# Shaping a Nanobody Against a DUF2693 Domain

The target is a DUF2693 domain-containing protein from Rikenellaceae, possibly just one domain of it.

Target sequence: MKRNDLQMIMRRAWTIARTTGKTFNICLVKAWSLYRLTQRMRAGVVRFAYEKADGTLRRAAGTLHEVAATIKGTGRPNDALTIRYYDVEADGWRSFKVENFVTVY

Our binder is a 116-residue nanobody, which starts as: QVQLQESGGGLVQAGGSLRLSCVASGRTGSLYNMVWFRQAPGKERKFVAAIVAGREYYAESVKGRFTISRDNAKNTVHLQMNSLKPEDTAVYYCHSRDRELGERYWGKGTQVTVSS

Predicted complex (target, then binder):
């Protein structure tokens, strides 16, 4: 576990708490789930689900393995608000807000 | 420039098996992945299986019945399709992306028809 990783986990927990009004412990559990998700995506493809902006569920097959460097322009680094990933089934980049994360399968 | 060519399609009875192959040629060292998609008549092209980072990934509808594999020496990927069902009837496409996710490569497809 690295200091920058813990900082991002805490930032995401606060983002979820401010957005959803849920208790910080619940938001921290979700933030840790997102940390584990991004670590697994650096090693391969992960199946997970989140709610889209219109409220419908999206089932994703996402990865960051060997493709994170293809994000040109770098004006969109990962932050406490969103998770970006390459969807191997959709053959394209997608993102979701951290508060909309549902689960890893 | 990369060219993808599928083979191995055909007509098979339900419960049967087929083995598809996809041969990549050209500048294949630039490829990120090798993926199978399929398209049934009148439907959208749908993901079937992929190898990414040396690991296999499958659509739920084919998990347990289909196996994707790579022949490291031949720039070839295979799709072993067992326990075939009529709903597996489709044109199967081989697909790949450049490592920089700039170029998309598609084969011409191979027809798989599963009869009752």
């Amino acid at each position: 576990m690295k200091r920058n990783d813990l900082q991002m986990i805490m930032r995401r927990a606060w983002t979820i708490a401010r957005t959803t009004g849920k208790t910080f412990n619940i938001c921290l559990v979700k933030a840790w789930s997102l940390y584990r998700l991004t670590q697994r995506m650096r090693a391969g493809v992960v199946r997970f689900a989140y709610e889209k902006a219109d409220g419908t569920l999206r089932r994703a097959a996402g990865t960051l393995h060997e493709v994170a460097a293809t994000i040109k322009g770098t004006g969109r680094p990962n932050d406490a608000l969103t998770i970006r990933y390459y969807d191997v089934e959709a053959d394209g980049w997608r993102s979701f807000k951290v508060e909309n994360f549902v689960t890893v399968y | 420039q990369v060219q993808l060519q599928e083979s191995g399609g055909g007509l098979v009875q339900a419960g049967g098996s087929l083995r598809l192959s996809c041969v990549a040629s050209g500048r294949t060292g630039s490829l990120y992945n090798m993926v199978w998609f399929r398209q049934a008549p009148g439907k959208e092209r749908k993901f079937v299986a992929a190898i990414v980072a040396g690991r296999e990934y499958y659509a739920e509808s084919v998990k347990g019945r289909f196996t994707i594999s790579r022949d490291n020496a031949k720039n070839t990927v295979h799709l072993q399709m067992n326990s075939l069902k009529p709903e597996d009837t489709a044109v199967y496409y081989c697909h790949s992306r450049d490592r920089e996710l700039g170029e998309r490569y598609w084969g011409k497809g191979t027809q798989v028809t599963v009869s009752s």

Numbering runs sequentially along each chain, without an antibody scheme. The target's site includes loop residues V45, H65, E66, V67 and E89, and strand residues R47, T63, Y86 and D91. All structures and outcomes here come from prediction, and real binding may differ.

Each variant is compared with the baseline, the best design so far, and its substitutions carry forward only if it replaces that baseline.

## 1. Y32->H and R97->Y

Is Y32->H with R97->Y a gain or a loss? A large predicted loss, with no reliable binding position.

In the baseline, Y32 in CDR1 hydrogen-bonds to the backbone of target H65 and lies against E66, V67 and Y86. R97 in CDR3 forms a salt bridge with target D91. Histidine is smaller than tyrosine, and tyrosine lacks arginine's charge, so either substitution could be responsible.

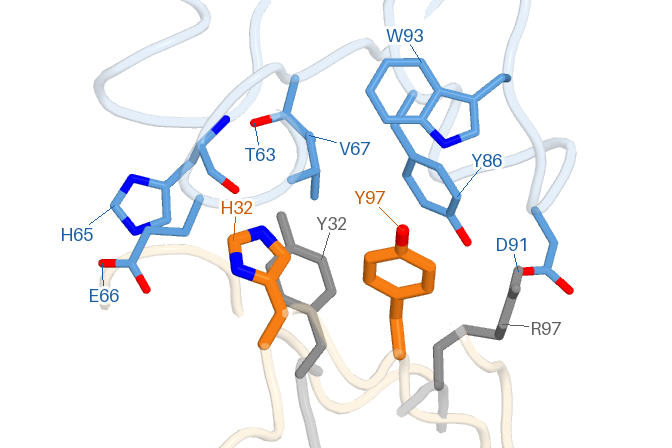
Y32->H and R97->Y near target H65, Y86 and D91, with old side chains gray, new ones orange and target residues blue. These views use one predicted model apiece and draw its polar contacts as dashes; some don't hold up in repeat predictions, and the text doesn't count them.

## 2. A59->V and L101->G

Could A59->V with L101->G weaken the interaction? Yes, it likely weakens it severely, leaving the pose uncertain.

A59 in CDR2 only grazes target R47, while L101 in CDR3 rests on target V67, Y86 and W93. Glycine removes that side chain and may loosen the loop, but the bulkier valine is not cleared of blame.

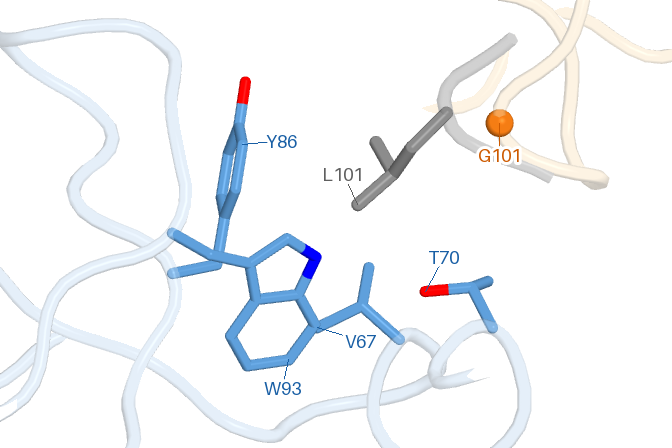
L101->G, overlaid on the earlier pose, near target V67, Y86 and W93.

## 3. Y58->W and R97->N

Would you keep Y58->W with R97->N, or drop it? Drop it; predicted binding suffers badly, and no convincing complex emerges.

Y58 in CDR2 hydrogen-bonds to target R47 through its own backbone, which a larger ring might displace. Asparagine at 97 is short and neutral, giving up the salt bridge to target D91 with little nonpolar surface in return. We cannot separate these possibilities.

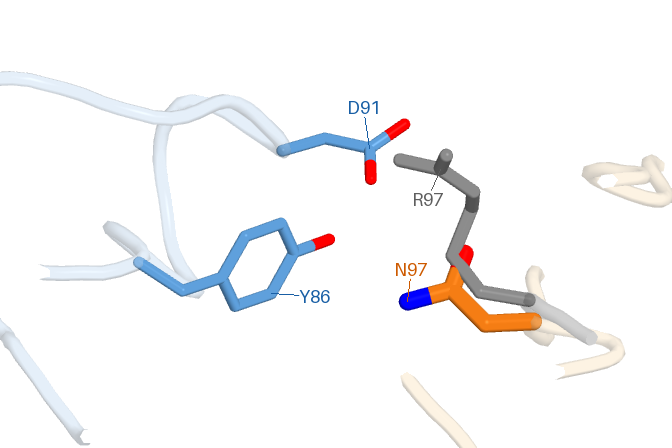
R97->N, overlaid on the earlier pose, near target Y86 and D91.

## 4. Y32->W and R97->M

Does Y32->W with R97->M strike you as a gain or a loss? A predicted gain, and it becomes the baseline.

W32 keeps tyrosine's contacts, including the hydrogen bond to the target's H65 backbone, and also reaches T63. M97 leaves target D91 to settle against V67 and Y86. Elsewhere, binder F47 picks up target V88, and binder R99 loses its salt bridge to target E66. A broad ring and a flexible nonpolar chain plausibly cover the V67 and Y86 patch better, though the credit belongs to the pair.

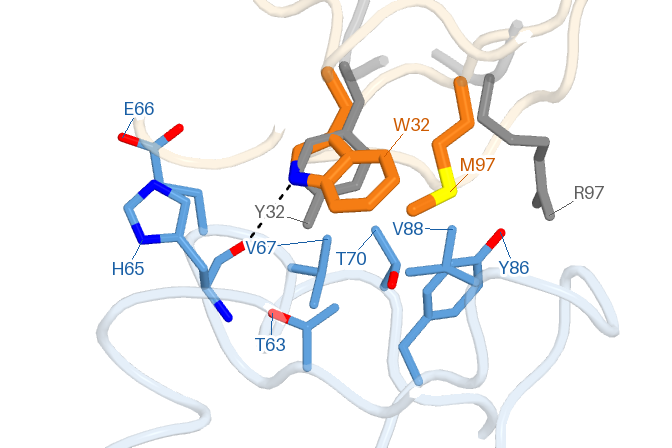
Y32->W and R97->M near target T63, H65, V67 and Y86.

## 5. L101->T

Might L101->T weaken the interaction? Unlikely; it is predicted to strengthen it, and T101 joins the baseline.

In the outgoing baseline, L101 no longer touches the target consistently, and neither does threonine. The contacts therefore don't explain the gain. Perhaps a small polar side chain suits this part of CDR3 once it is exposed.

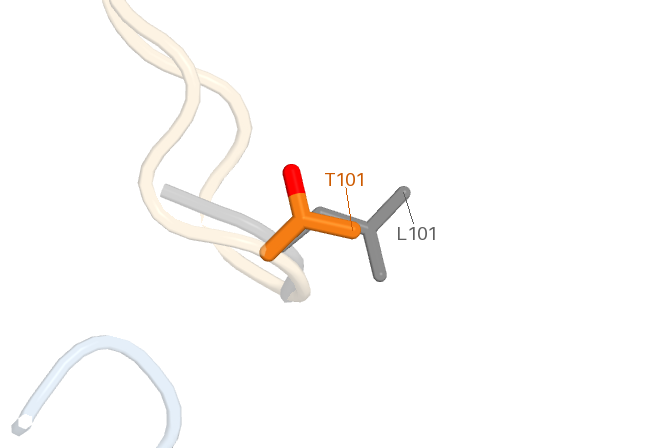
L101->T, with no target residue close enough to draw.

## 6. M97->R and E100->A

Should we keep M97->R with E100->A? Either way; predicted binding hardly shifts, so the baseline stays.

Arginine gives up methionine's contact with target V67, but hydrogen-bonds to Y86 and the D91 backbone and restores the salt bridge with D91. Position 100 in CDR3 merely brushes target A69 as either residue. This looks like an even trade of nonpolar contact for polar bonds.

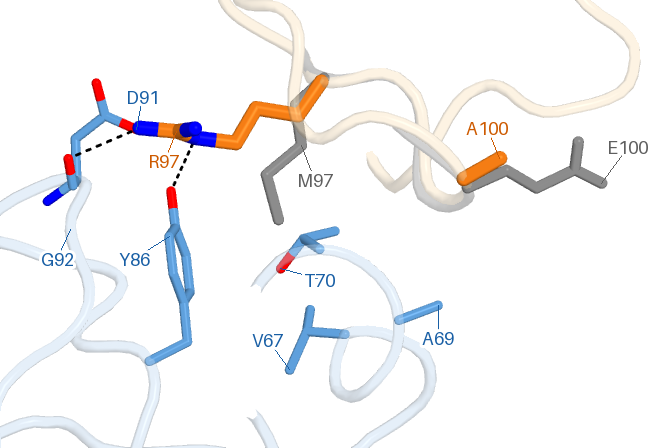
M97->R and E100->A near target V67, A69, Y86 and D91.

## 7. W32->N and R99->L

What of W32->N with R99->L: gain or loss? Seemingly a heavy loss, as the model cannot place the binder with confidence.

W32 spreads across target T63, E66, V67, Y86 and V88, an area asparagine is too small to cover. R99 in CDR3 only skims target E66, A69 and T70. The missing ring is the likelier cause, although this variant doesn't isolate it.

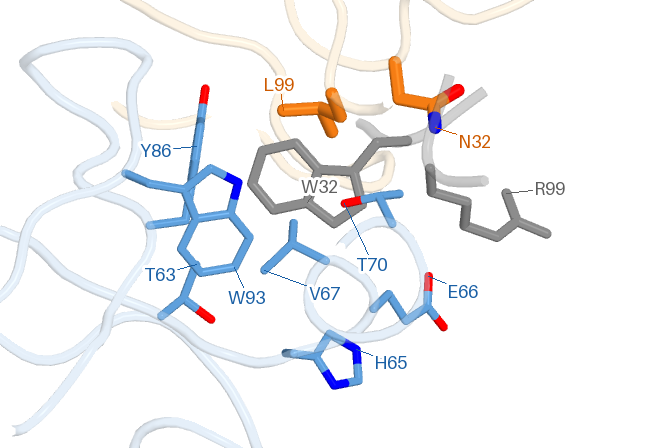
W32->N and R99->L near target T63, E66, V67 and Y86.

## 8. Y57->R and Y58->N

Could Y57->R with Y58->N weaken the interaction? Yes, sharply, by prediction; no dependable pose remains.

Y57 in CDR2 leans on target V45 and hydrogen-bonds to its backbone. Arginine there might be repelled by nearby target R47, while removing the ring at 58 might unsettle the backbone that bonds to R47.

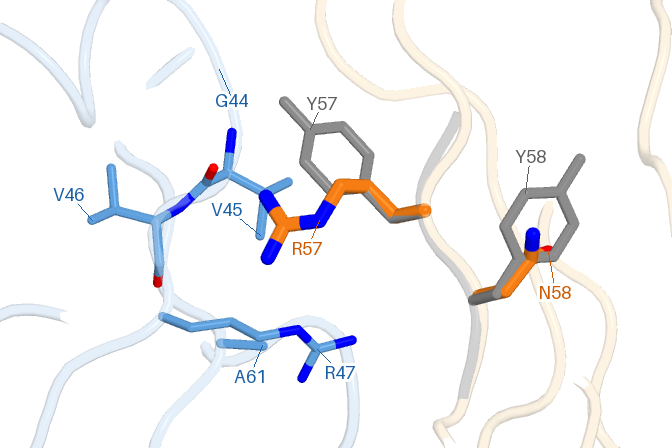
Y57->R and Y58->N, overlaid on the earlier pose, near target V45 and R47.

## 9. Y57->E

Would you keep Y57->E or drop it? Either would do; expected binding is about the same, and the baseline keeps Y57.

Glutamate loses the hydrogen bond to the target's V45 backbone, but still touches V45 and adds a salt bridge with R47. These changes appear to cancel, so position 57 need not be aromatic.

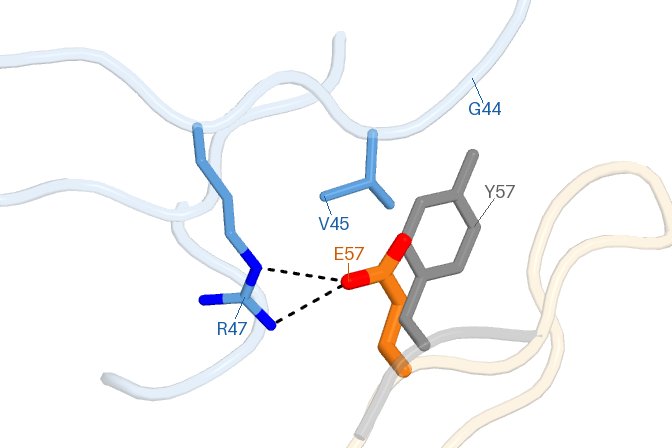
Y57->E near target V45 and R47.

## 10. R104->Q

Is R104->Q a gain or a loss, in your view? A steep predicted loss, with the binder's placement now in doubt.

R104 in CDR3 holds target D91 through a salt bridge and a hydrogen bond to that residue's backbone. Glutamine can donate hydrogen bonds, but it is shorter and neutral. Since nothing else changes, we can infer that a long, positive side chain matters here.

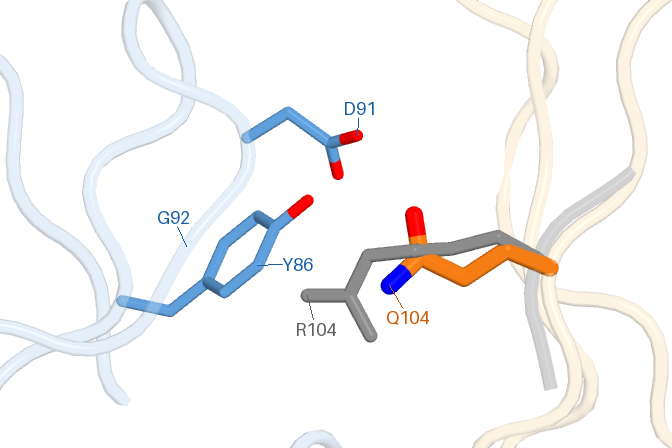
R104->Q, overlaid on the earlier pose, near target Y86, D91 and G92.

## 11. R99->K

Could R99->K weaken the interaction? Unlikely; predicted binding stays similar, and the baseline is unchanged.

Lysine forms a salt bridge with target E66, which arginine hardly reaches. Why no benefit? An exposed ion pair may repay little more than the cost of shedding water and fixing flexible side chains.

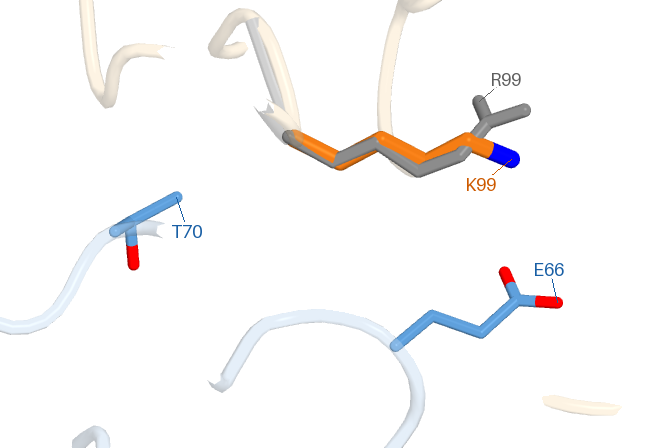
R99->K near target E66 and T70.

## 12. Y57->V, Y58->F, R99->K and R104->K

Do we keep or drop the combination of Y57->V, Y58->F, R99->K and R104->K? Keep it; predicted binding improves, and all four enter the baseline.

V57 retains nonpolar contact with target V45, though not the hydrogen bond. F58 preserves the backbone bond to target R47. K99 lies against target E66 and pairs with its charge. K104 keeps arginine's bonds to target D91 and also nestles against it. No single substitution earns the credit, and R99->K alone made no clear difference.

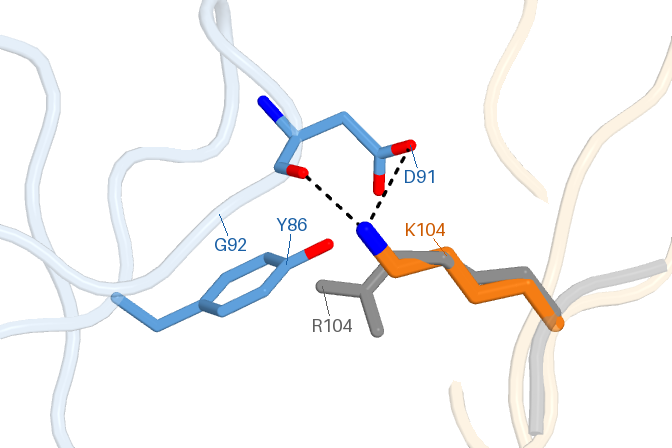
R104->K near target Y86, D91 and G92.

## 13. A59->K

Would you call A59->K a gain or a loss? Seemingly neither; the prediction is a wash, so A59 stays.

Like alanine, lysine makes only glancing contact with target R47. It may point toward solvent, avoiding repulsion between the positive charges.

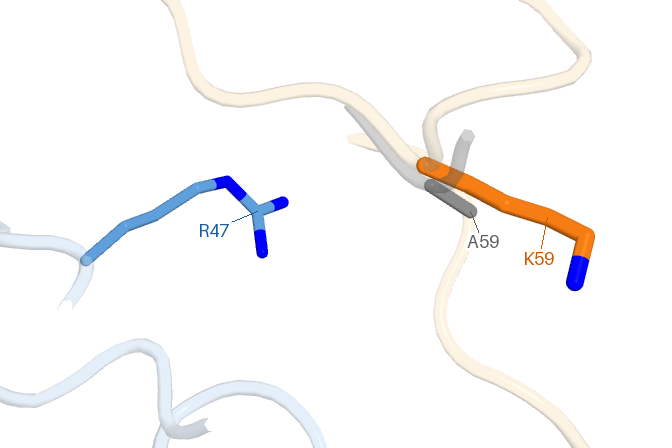
A59->K near target R47.

## 14. K104->Y

Might K104->Y weaken the interaction? Yes, it likely does so drastically, and no trustworthy pose is found.

Tyrosine offers a ring and a hydroxyl, but cannot replace lysine's salt bridge to target D91. Arginine and lysine are tolerated while glutamine and tyrosine are not, which points to charge as the requirement.

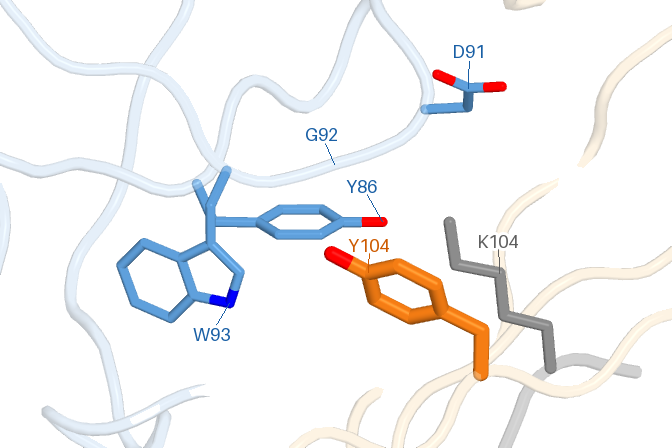
K104->Y near target Y86, D91 and W93.

## 15. V57->Y and G102->D

Would you keep V57->Y with G102->D? Drop it; modelled binding falls far, and the arrangement becomes uncertain.

V57 sits against target V45, where earlier baselines accommodate tyrosine. Suspicion therefore leans toward G102, a CDR3 residue just touching target T70. Aspartate could crowd that spot or restrict the loop, but it is not tested alone.

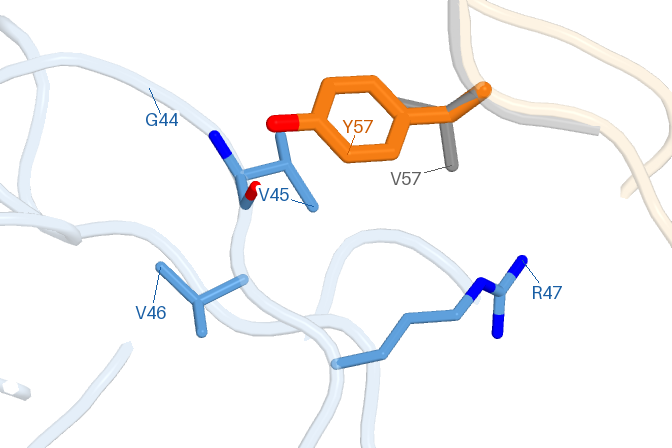
V57->Y, overlaid on the earlier pose, near target V45 and R47.

## 16. V57->I, K99->T, T101->D and K104->N

Together, are V57->I, K99->T, T101->D and K104->N a gain or a loss? A major predicted loss, without a credible pose.

Isoleucine is a modest change beside target V45, and T101 has only marginal contact with target K72. Replacing the lysines, however, removes the salt bridges to target E66 and D91. Losing the charge at 104 may be enough, judging by the single substitutions there.

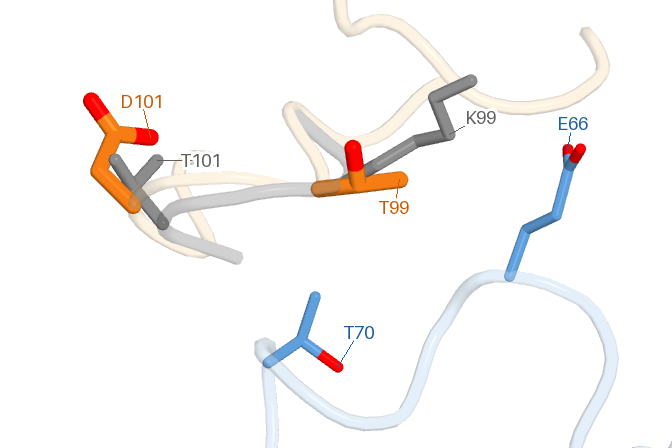
K99->T and T101->D, overlaid on the earlier pose, near target E66 and T70.

## 17. K99->N, T101->L, G102->N and K104->S

Could K99->N, T101->L, G102->N and K104->S weaken the interaction? Yes, greatly, the model suggests, and it settles on no clear pose.

Neutral residues again replace the partners of target E66 and D91. Leucine also undoes a favored substitution, and asparagine adds bulk near target T70. Any of these may contribute.

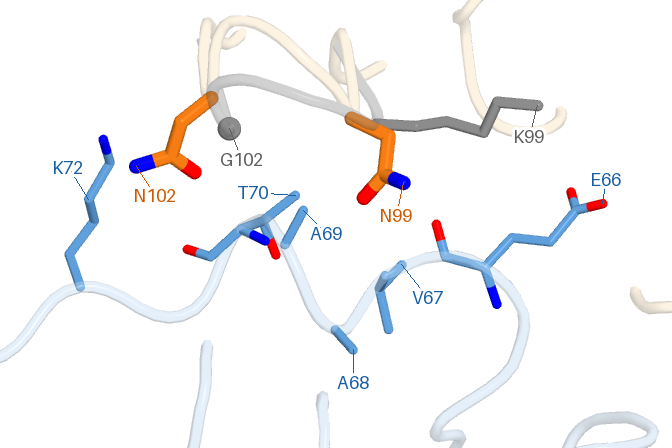
K99->N and G102->N, overlaid on the earlier pose, near target E66, T70 and K72.

## What this target wants

The best design is variant 12, carrying Y32->W, Y57->V, Y58->F, R97->M, R99->K, L101->T and R104->K. It is predicted to bind far better than the start, with a confidently modelled interface.

Final sequence: QVQLQESGGGLVQAGGSLRLSCVASGRTGSLWNMVWFRQAPGKERKFVAAIVAGREVFAESVKGRFTISRDNAKNTVHLQMNSLKPEDTAVYYCHSMDKETGEKYWGKGTQVTVSS

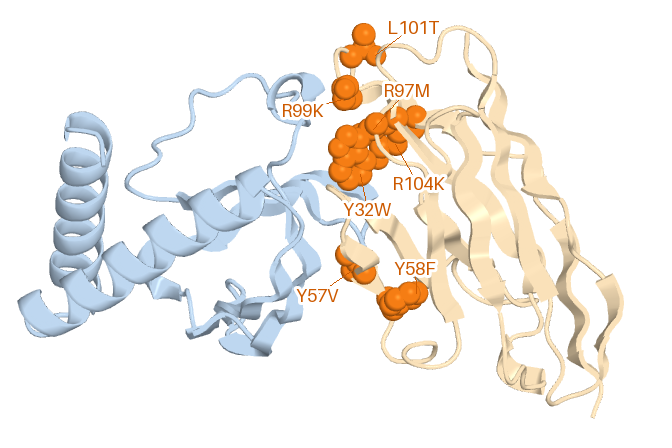
The final complex, with the target pale blue, the binder pale orange and side chains that differ from the start as orange spheres.

Most clearly, the predictions favor lysine or arginine at binder position 104, facing target D91, which binder H95 also hydrogen-bonds. They favor a large aromatic residue at 32, spanning target T63, E66, V67 and Y86. Beside it, position 97 suits methionine on the nonpolar patch or arginine reaching D91.

In CDR2, position 57 accepts valine, tyrosine or glutamate against target V45, and tyrosine or phenylalanine at 58 preserves the backbone bond to target R47. Binder F47, V52 and A53 add packing but are never varied. At the rim, lysine or arginine serves at 99, and threonine is favored over leucine at 101.

Above all, the predictions argue against a neutral residue at 104. Shrinking the ring at 32 or replacing G102 also looks risky, though both are tried only alongside other substitutions.